# A minibinder against acylphosphatase, swap by swap

The binder covers a surface of acylphosphatase made largely of loops, bordered by strands and a short stretch of helix. Exposed hydrophobic side chains and glycines lie there among arginines and histidines.

Target sequence: MRAHVIFEGLVQGVFFRANAQRFAQNHGLTGWVRNMPDGRVEAVFEGDEGSVDDAIEWCSNKQPHARVDRSTVDRSEPTGEYGDFSITH

Starting binder, 78 residues: PLKEYNSLSEKEKKNFKYFFIFYGDYEPSEIDIVAAIIKRFPQLSAPENMTKEEFDKFFSKNAEEFSRRFVRIRKELQ

Folding the sequences together gives this model.
Amino acid sequence: MRAHVIFEGLVQGVFFRANAQRFAQNHGLTGWVRNMPDGRVEAVFEGDEGSVDDAIEWCSNKQPHARVDRSTVDRSEPTGEYGDFSITH
Amino acid sequence: PLKEYNSLSEKEKKNFKYFFIFYGDYEPSEIDIVAAIIKRFPQLSAPENMTKEEFDKFFSKNAEEFSRRFVRIRKELQ
């Protein structure tokens, strides 16, 4: 499973990306997360479908300091292009 | 690069480092964003000598304002 997700809300400056990376690495997910210039957070998660769904739920609802007001999820076939989960620009 | 960070006093630099100790990696531009917040809004800087749990509690009380300032300053520095 591949998921491309846009998170909106209080999502920058609250350690969102570091927490997402830690969760993804602990759950065998690959991909990336970045701060968008407009204040949103963009991520790609690839891996087991259940683990991808758990990452989206956790990032949206379980992060300690963020408040996600809206997420936009686009699911597709995995590309296999990622070897780790990184914070990108 | 690092203009705001390099303008911090030694006390401000001590407060700044708490944002790295517990949550890791920042890009150079984000280092300056956080530095600018500490300089401009000292009430948002962390008290000294906190555990991670104490920092999380402090930060949770201020997270909404910190995030709004972060985004605004990010736009200023772009």

All structures and binding effects here are model predictions, and experiments might show otherwise.

At the start, binder helix 4 runs across target L10 and Q12 to F15, also reaching target G39 and H65. Helix 2 meets target F15, the following loop meets target H89, and helix 3 faces target R17 and N35. Residues belong to the binder unless marked as the target's. Each mutant is made from, and compared with, the parent sequence, meaning the best design so far.

## The surface around target R17 and F15

The predicted binding verdict on E30→H is much worse. In helix 3, E30 forms a salt bridge with target R17 and a hydrogen bond to target N35, whereas the mutant cannot be placed reliably on the target. Histidine is mostly neutral, so the likely cause is the loss of negative charge beside the arginine.

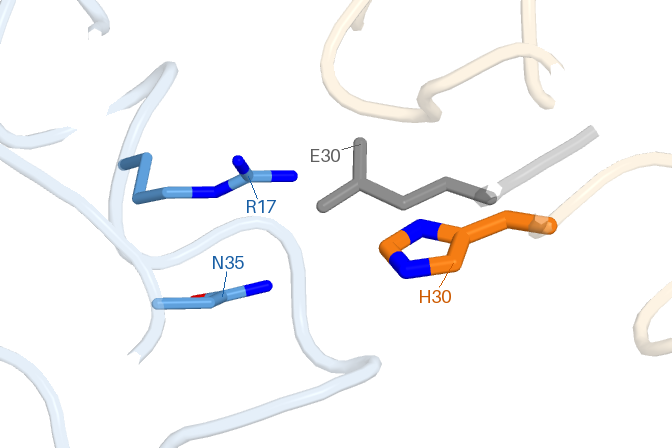
E30→H beside target R17 and N35, with the old side chain in gray, the new one in orange and target residues in blue. These views use one predicted model apiece and draw its polar contacts as dashes; the description keeps to bonds found in a majority of the models.

In silico, the affinity of Y23→Q + F55→L declines relative to the parent sequence. Y23 in helix 2 and F55 in helix 4 both lie against target F15. Q23 still does, but L55 loses its hold, and F59 and R68 slip off target V14 and L10, respectively. Removing aromatic rings plausibly loosens the packing, though neither swap can be blamed alone.

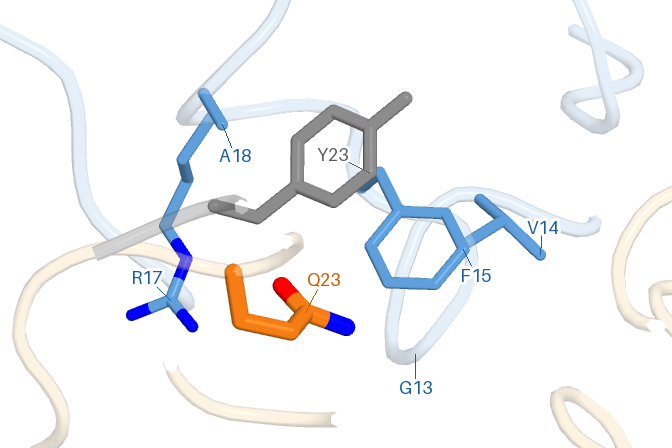
Y23→Q near target G13, V14, F15, R17 and A18, with the old binder overlaid on the new pose.

Predicted affinity for F55→Y + A63→V + R74→M, all in helix 4, goes down. Before the swaps, F55 rests on target F15, A63 grazes target V14 and H65, and R74 skims target Q12 and N35 to P37. The mutant's placement is uncertain, so its contacts cannot tell whether added bulk or lost charge matters more.

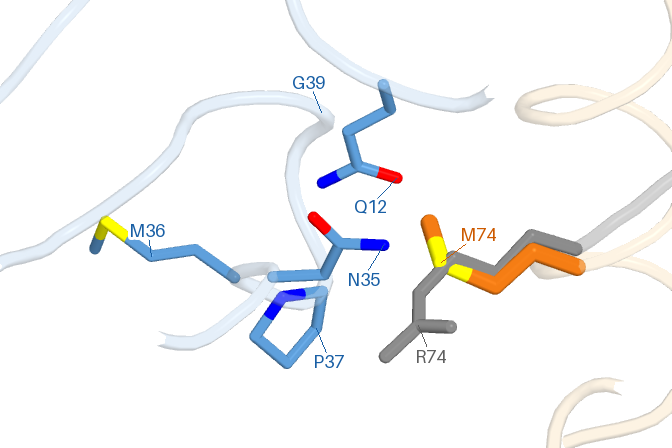
R74→M near target Q12, N35, M36, P37 and G39.

## Contacts with the target's loops

Against the parent sequence, Y23→M + E27→D + D56→E has similar computed affinity. M23 keeps the contact with target F15, and the shorter acid at loop position 27 stays against target H89. In helix 4, E56 gives up the hydrogen bond and close packing of D56 with target H65, while R74 settles against target P37. Loss and gain may cancel, and the swaps are not retained.

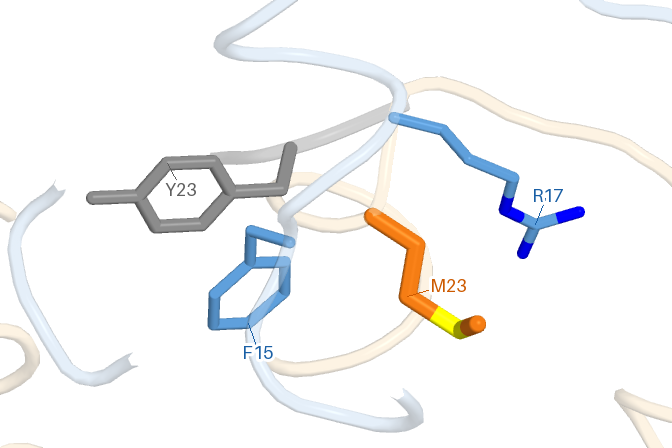
Y23→M near target F15 and R17, with the old binder overlaid on the new pose.

Carrying R74→K, the binder forms a modelled interaction that roughly matches that of the parent sequence. Where arginine only brushes the surface, lysine donates hydrogen bonds to target Q12 and the backbone of target M36. Such bonds may do little more than replace bonds to water. R74 stays.

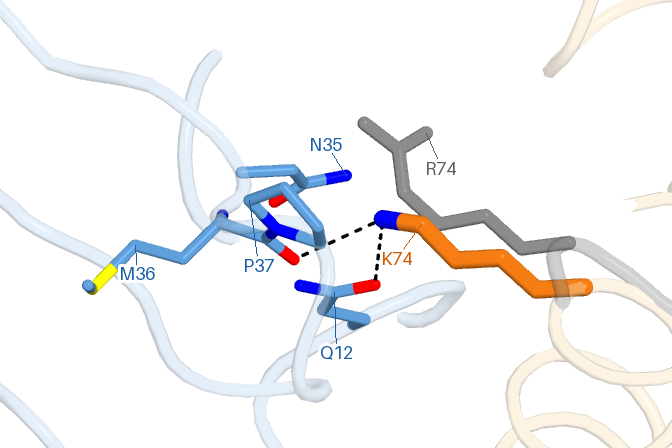
R74→K beside target Q12, N35, M36 and P37.

For F22→P + Y23→M in helix 2, the verdict is improved predicted binding. F22 lightly touches target R22, P22 makes no lasting contact, and methionine takes over tyrosine's place against target F15. Proline restricts the backbone and may help shape the helix end, but neither swap is tested alone. Both enter the parent sequence.

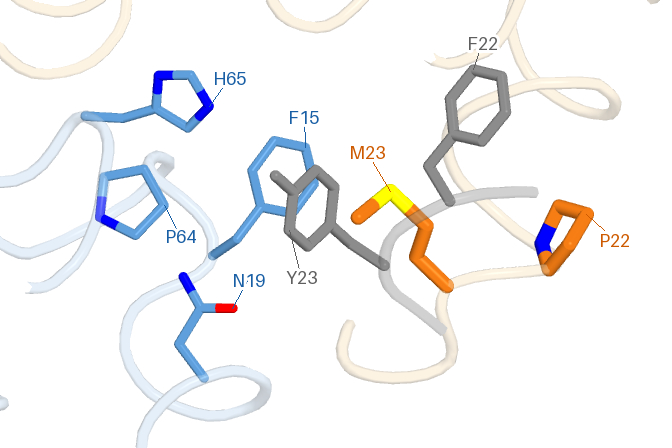
F22→P + Y23→M with target F15, N19, P64 and H65.

## The acidic patch and helix 4

In silico, E27→Q + F70→L falls far below the parent sequence in affinity. E27 lies against target H89, and F70 in helix 4 covers target Q12 and G13, but no dependable pose emerges for the mutant. Glycine leaves backbone exposed, which may suit a flat ring better than branched leucine. The lost charge at 27 could also contribute.

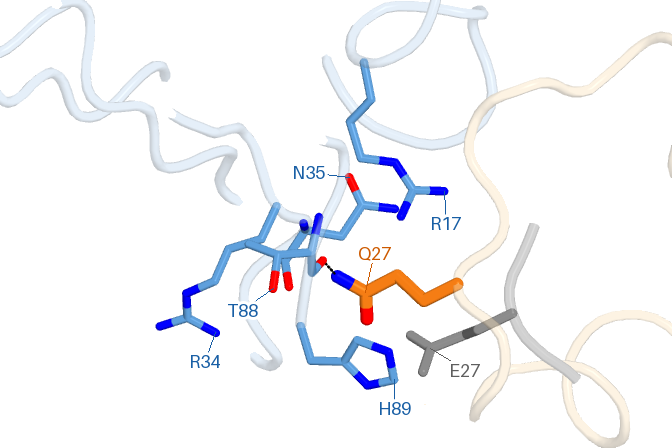
E27→Q among target R17, R34, N35, T88 and H89.

Predicted affinity for E30→R + F55→W + R68→L drops sharply, and the binding geometry becomes unclear. The swaps enlarge the ring on target F15, replace the arginine lying on target L10, and turn the salt-bridge partner of target R17 positive. Repulsion there would fit the E30→H result, although the other swaps may share the cost.

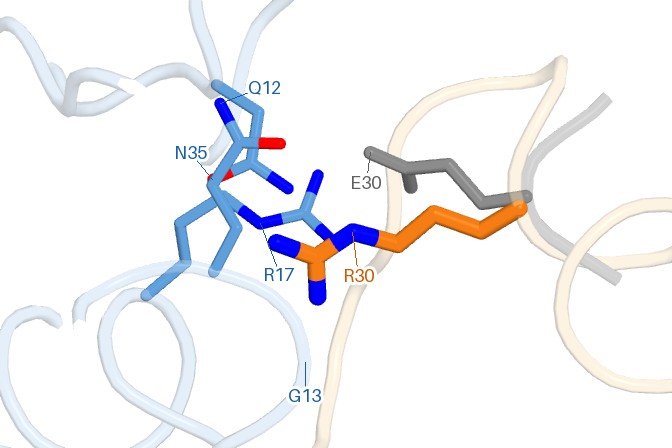
E30→R near target Q12, G13, R17 and N35, with the mutant overlaid on the earlier design's pose.

Compared with the parent sequence, S60→E + F70→Y has lower computed affinity. In helix 4, S60 hydrogen-bonds to target H65, which E60 only grazes. Y70 still covers target Q12 and G13, but E30 loses its bond to target N35 and R68 leaves target L10. The longer acid or the added ring hydroxyl may be nudging the binder out of position.

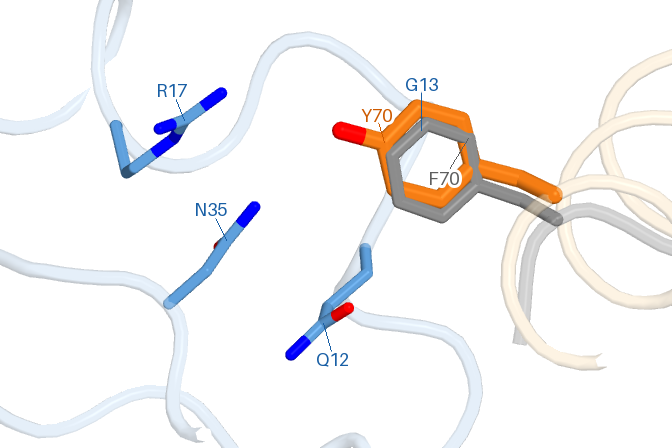
F70→Y beside target Q12, G13, R17 and N35.

Carrying R68→W, the binder is expected to interact far more weakly than the parent sequence does. R68 leans on target L10 despite sitting close to the like charge of target R67. Tryptophan removes that charge conflict, yet the mutant finds no convincing pose. This spot probably accommodates a slender, flexible chain better than a rigid double ring.

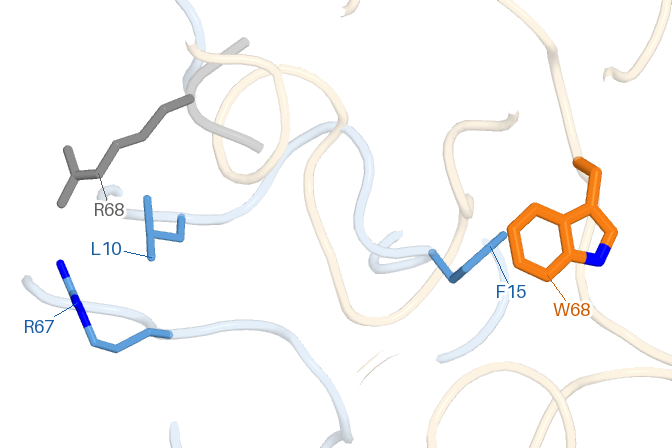
R68→W near target L10, F15 and R67, with the mutant overlaid on the earlier design's pose.

## Helix 3 and the turn around target P37

The modelled verdict on S29→L is better binding. Neither side chain at this helix 3 position holds a contact with the target, although the terminal Q78 now rests on target P37. The effect is presumably indirect, perhaps through leucine's greater preference for helices. L29 is carried forward.

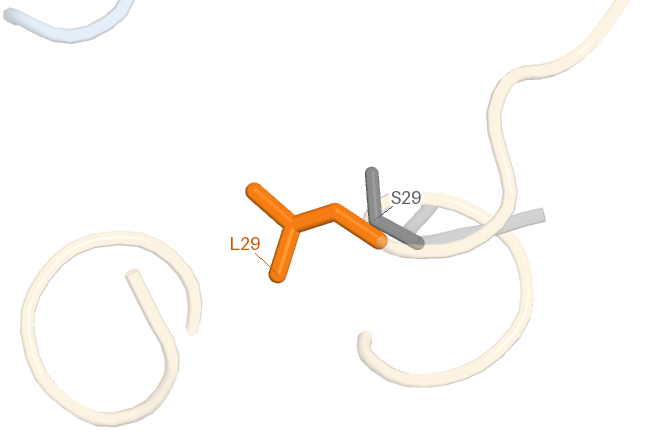
S29→L, with no target residue near enough to draw.

In silico, affinity declines steeply with D32→E + V71→T. D32 in helix 3 has no regular partner on the target, while V71 in helix 4 sits against target G39. The mutant cannot be positioned with confidence. Threonine puts a hydroxyl in place of a methyl, which could spoil that close packing, but an effect of E32 on the fold is also possible.

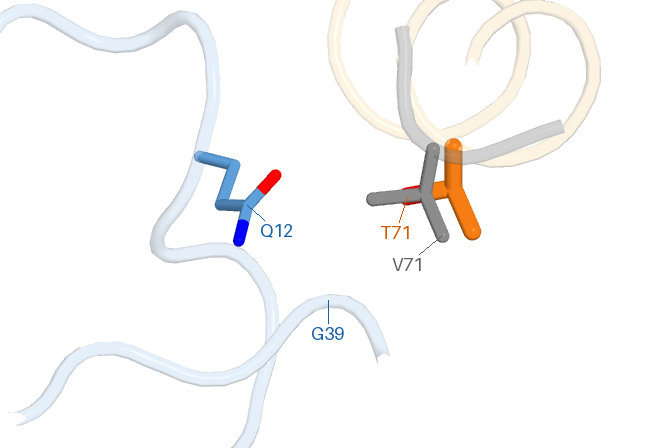
V71→T near target Q12 and G39, with the mutant overlaid on the earlier design's pose.

## Helix 2 and the interface rim

Predicted affinity for Y18→R + Y26→M goes up. In helix 2, position 18 loses its faint contact with target F15. In the loop, Y26 brushes target H89, and M26 brushes both target H89 and R17. These marginal contacts do not explain the gain. Both swaps join the parent sequence.

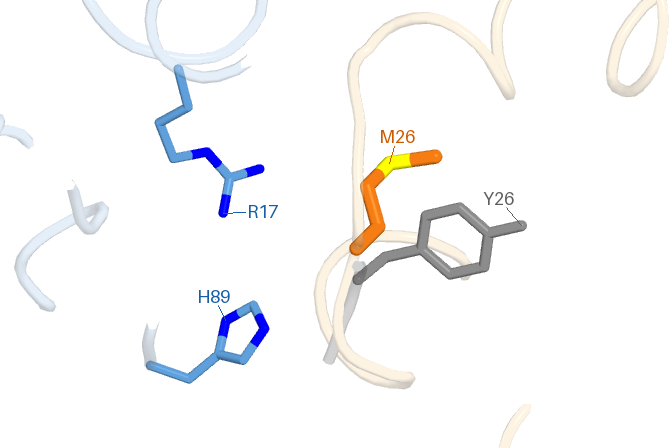
Y26→M beside target R17 and H89.

Relative to the parent sequence, F19→Y + F20→A + Q43→E has higher computed affinity. In helix 2, either ring at 19 just reaches target F15. Neighbouring position 20 and loop position 43 have no persistent target contact before or after, and F55 even comes off target F15. The contacts offer no reason for the improvement. All three swaps are kept.

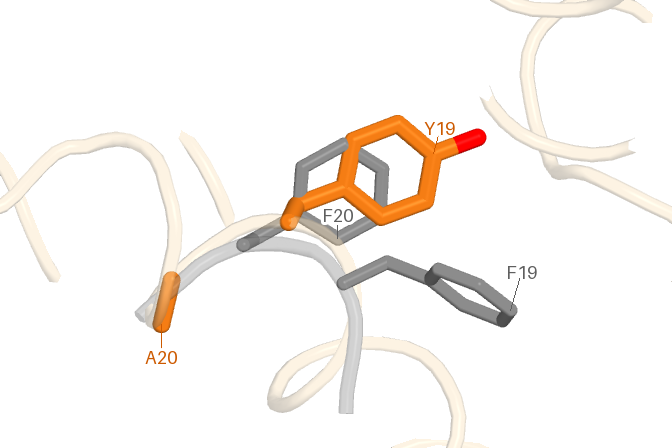
F19→Y + F20→A, with no target residue near enough to draw.

## Around target H65 and H89

Carrying E27→R + F59→Y + S67→G, the binder forms a much weaker predicted interaction than the parent sequence, with no trustworthy pose. Beforehand, E27 meets target H89, while in helix 4 F59 nestles among target V14, F15 and H65, and S67 touches target L10 and hydrogen-bonds to the backbone of target Q12. Charge reversal, a hydroxyl in a snug site, or a helix-loosening glycine could each be responsible.

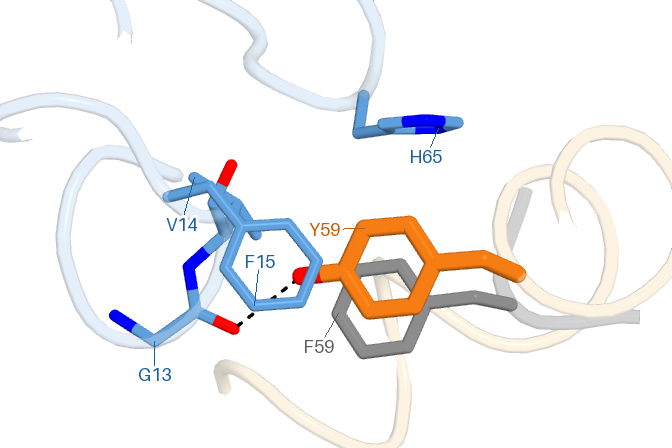
F59→Y among target G13, V14, F15 and H65.

The computed verdict on D25→E + A63→K is worse binding. Either acid at loop position 25 lies against target I87. K63 keeps the packing that A63 now has with target H65 and adds a hydrogen bond to its backbone. However, S60 loses its own bond to that histidine, Q78 leaves target P37, and R68 moves away from target R67. The longer side chains may shift the binder at a cost the new bond cannot repay.

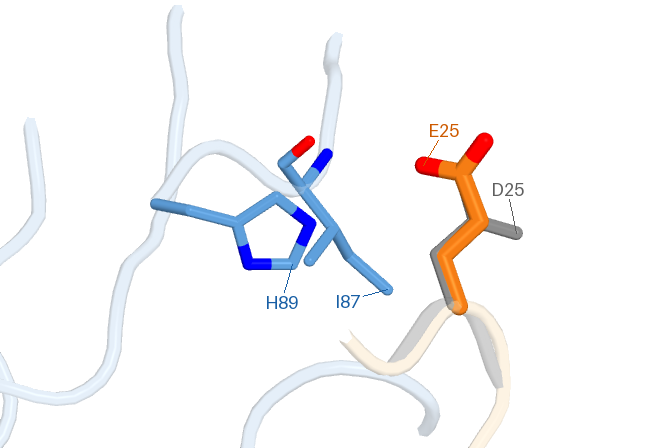
D25→E beside target I87 and H89.

## The whole interface

The best design carries Y18→R + F19→Y + F20→A + F22→P + Y23→M + Y26→M + S29→L + Q43→E. It is predicted to bind far better than the start, with a confidently modelled interface.

Final binder: PLKEYNSLSEKEKKNFKRYAIPMGDMEPLEIDIVAAIIKRFPELSAPENMTKEEFDKFFSKNAEEFSRRFVRIRKELQ

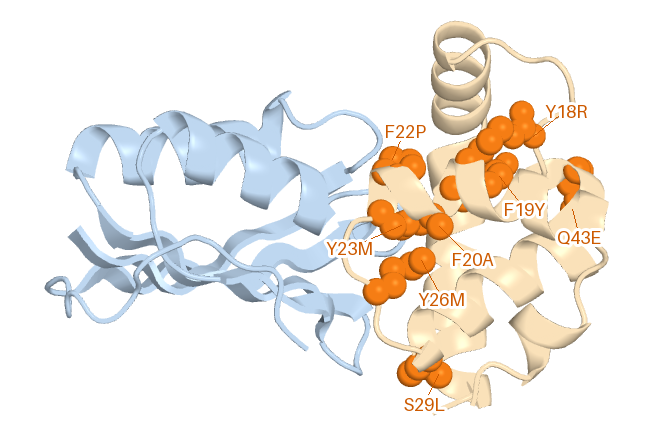
The final complex, with the target in pale blue, the binder in pale orange and side chains that differ from the start as orange spheres.

The predictions favor an acid at 30, facing target R17 and N35, and flexible arginine over bulky tryptophan at 68, on target L10. Single swaps support both preferences, as well as leucine over serine at 29.

The remaining guidance rests on combined swaps and modelled contacts, so it is less certain. Along helix 4, it points to phenylalanine at 59 among target V14, F15 and H65, phenylalanine at 70 over target Q12 and G13, and nonpolar V71 against target G39. Small residues suit the close approaches, with S60 and A63 at target H65 and S67 at the backbone of target Q12. In the final model, P22 and M23 lie against target F15, D25 and E27 meet target I87 and H89, E64 forms a salt bridge with target R67, and R74 and Q78 rest on target P37.

Overall, the predictions favor preserving the acidic patch and the contact face of helix 4 while varying helix 2 and the rim. They argue against removing the negative charge at 27 or 30, enlarging 60, 63 or 68, adding hydroxyls at 59, 70 or 71, and assuming that an extra hydrogen bond will raise predicted affinity.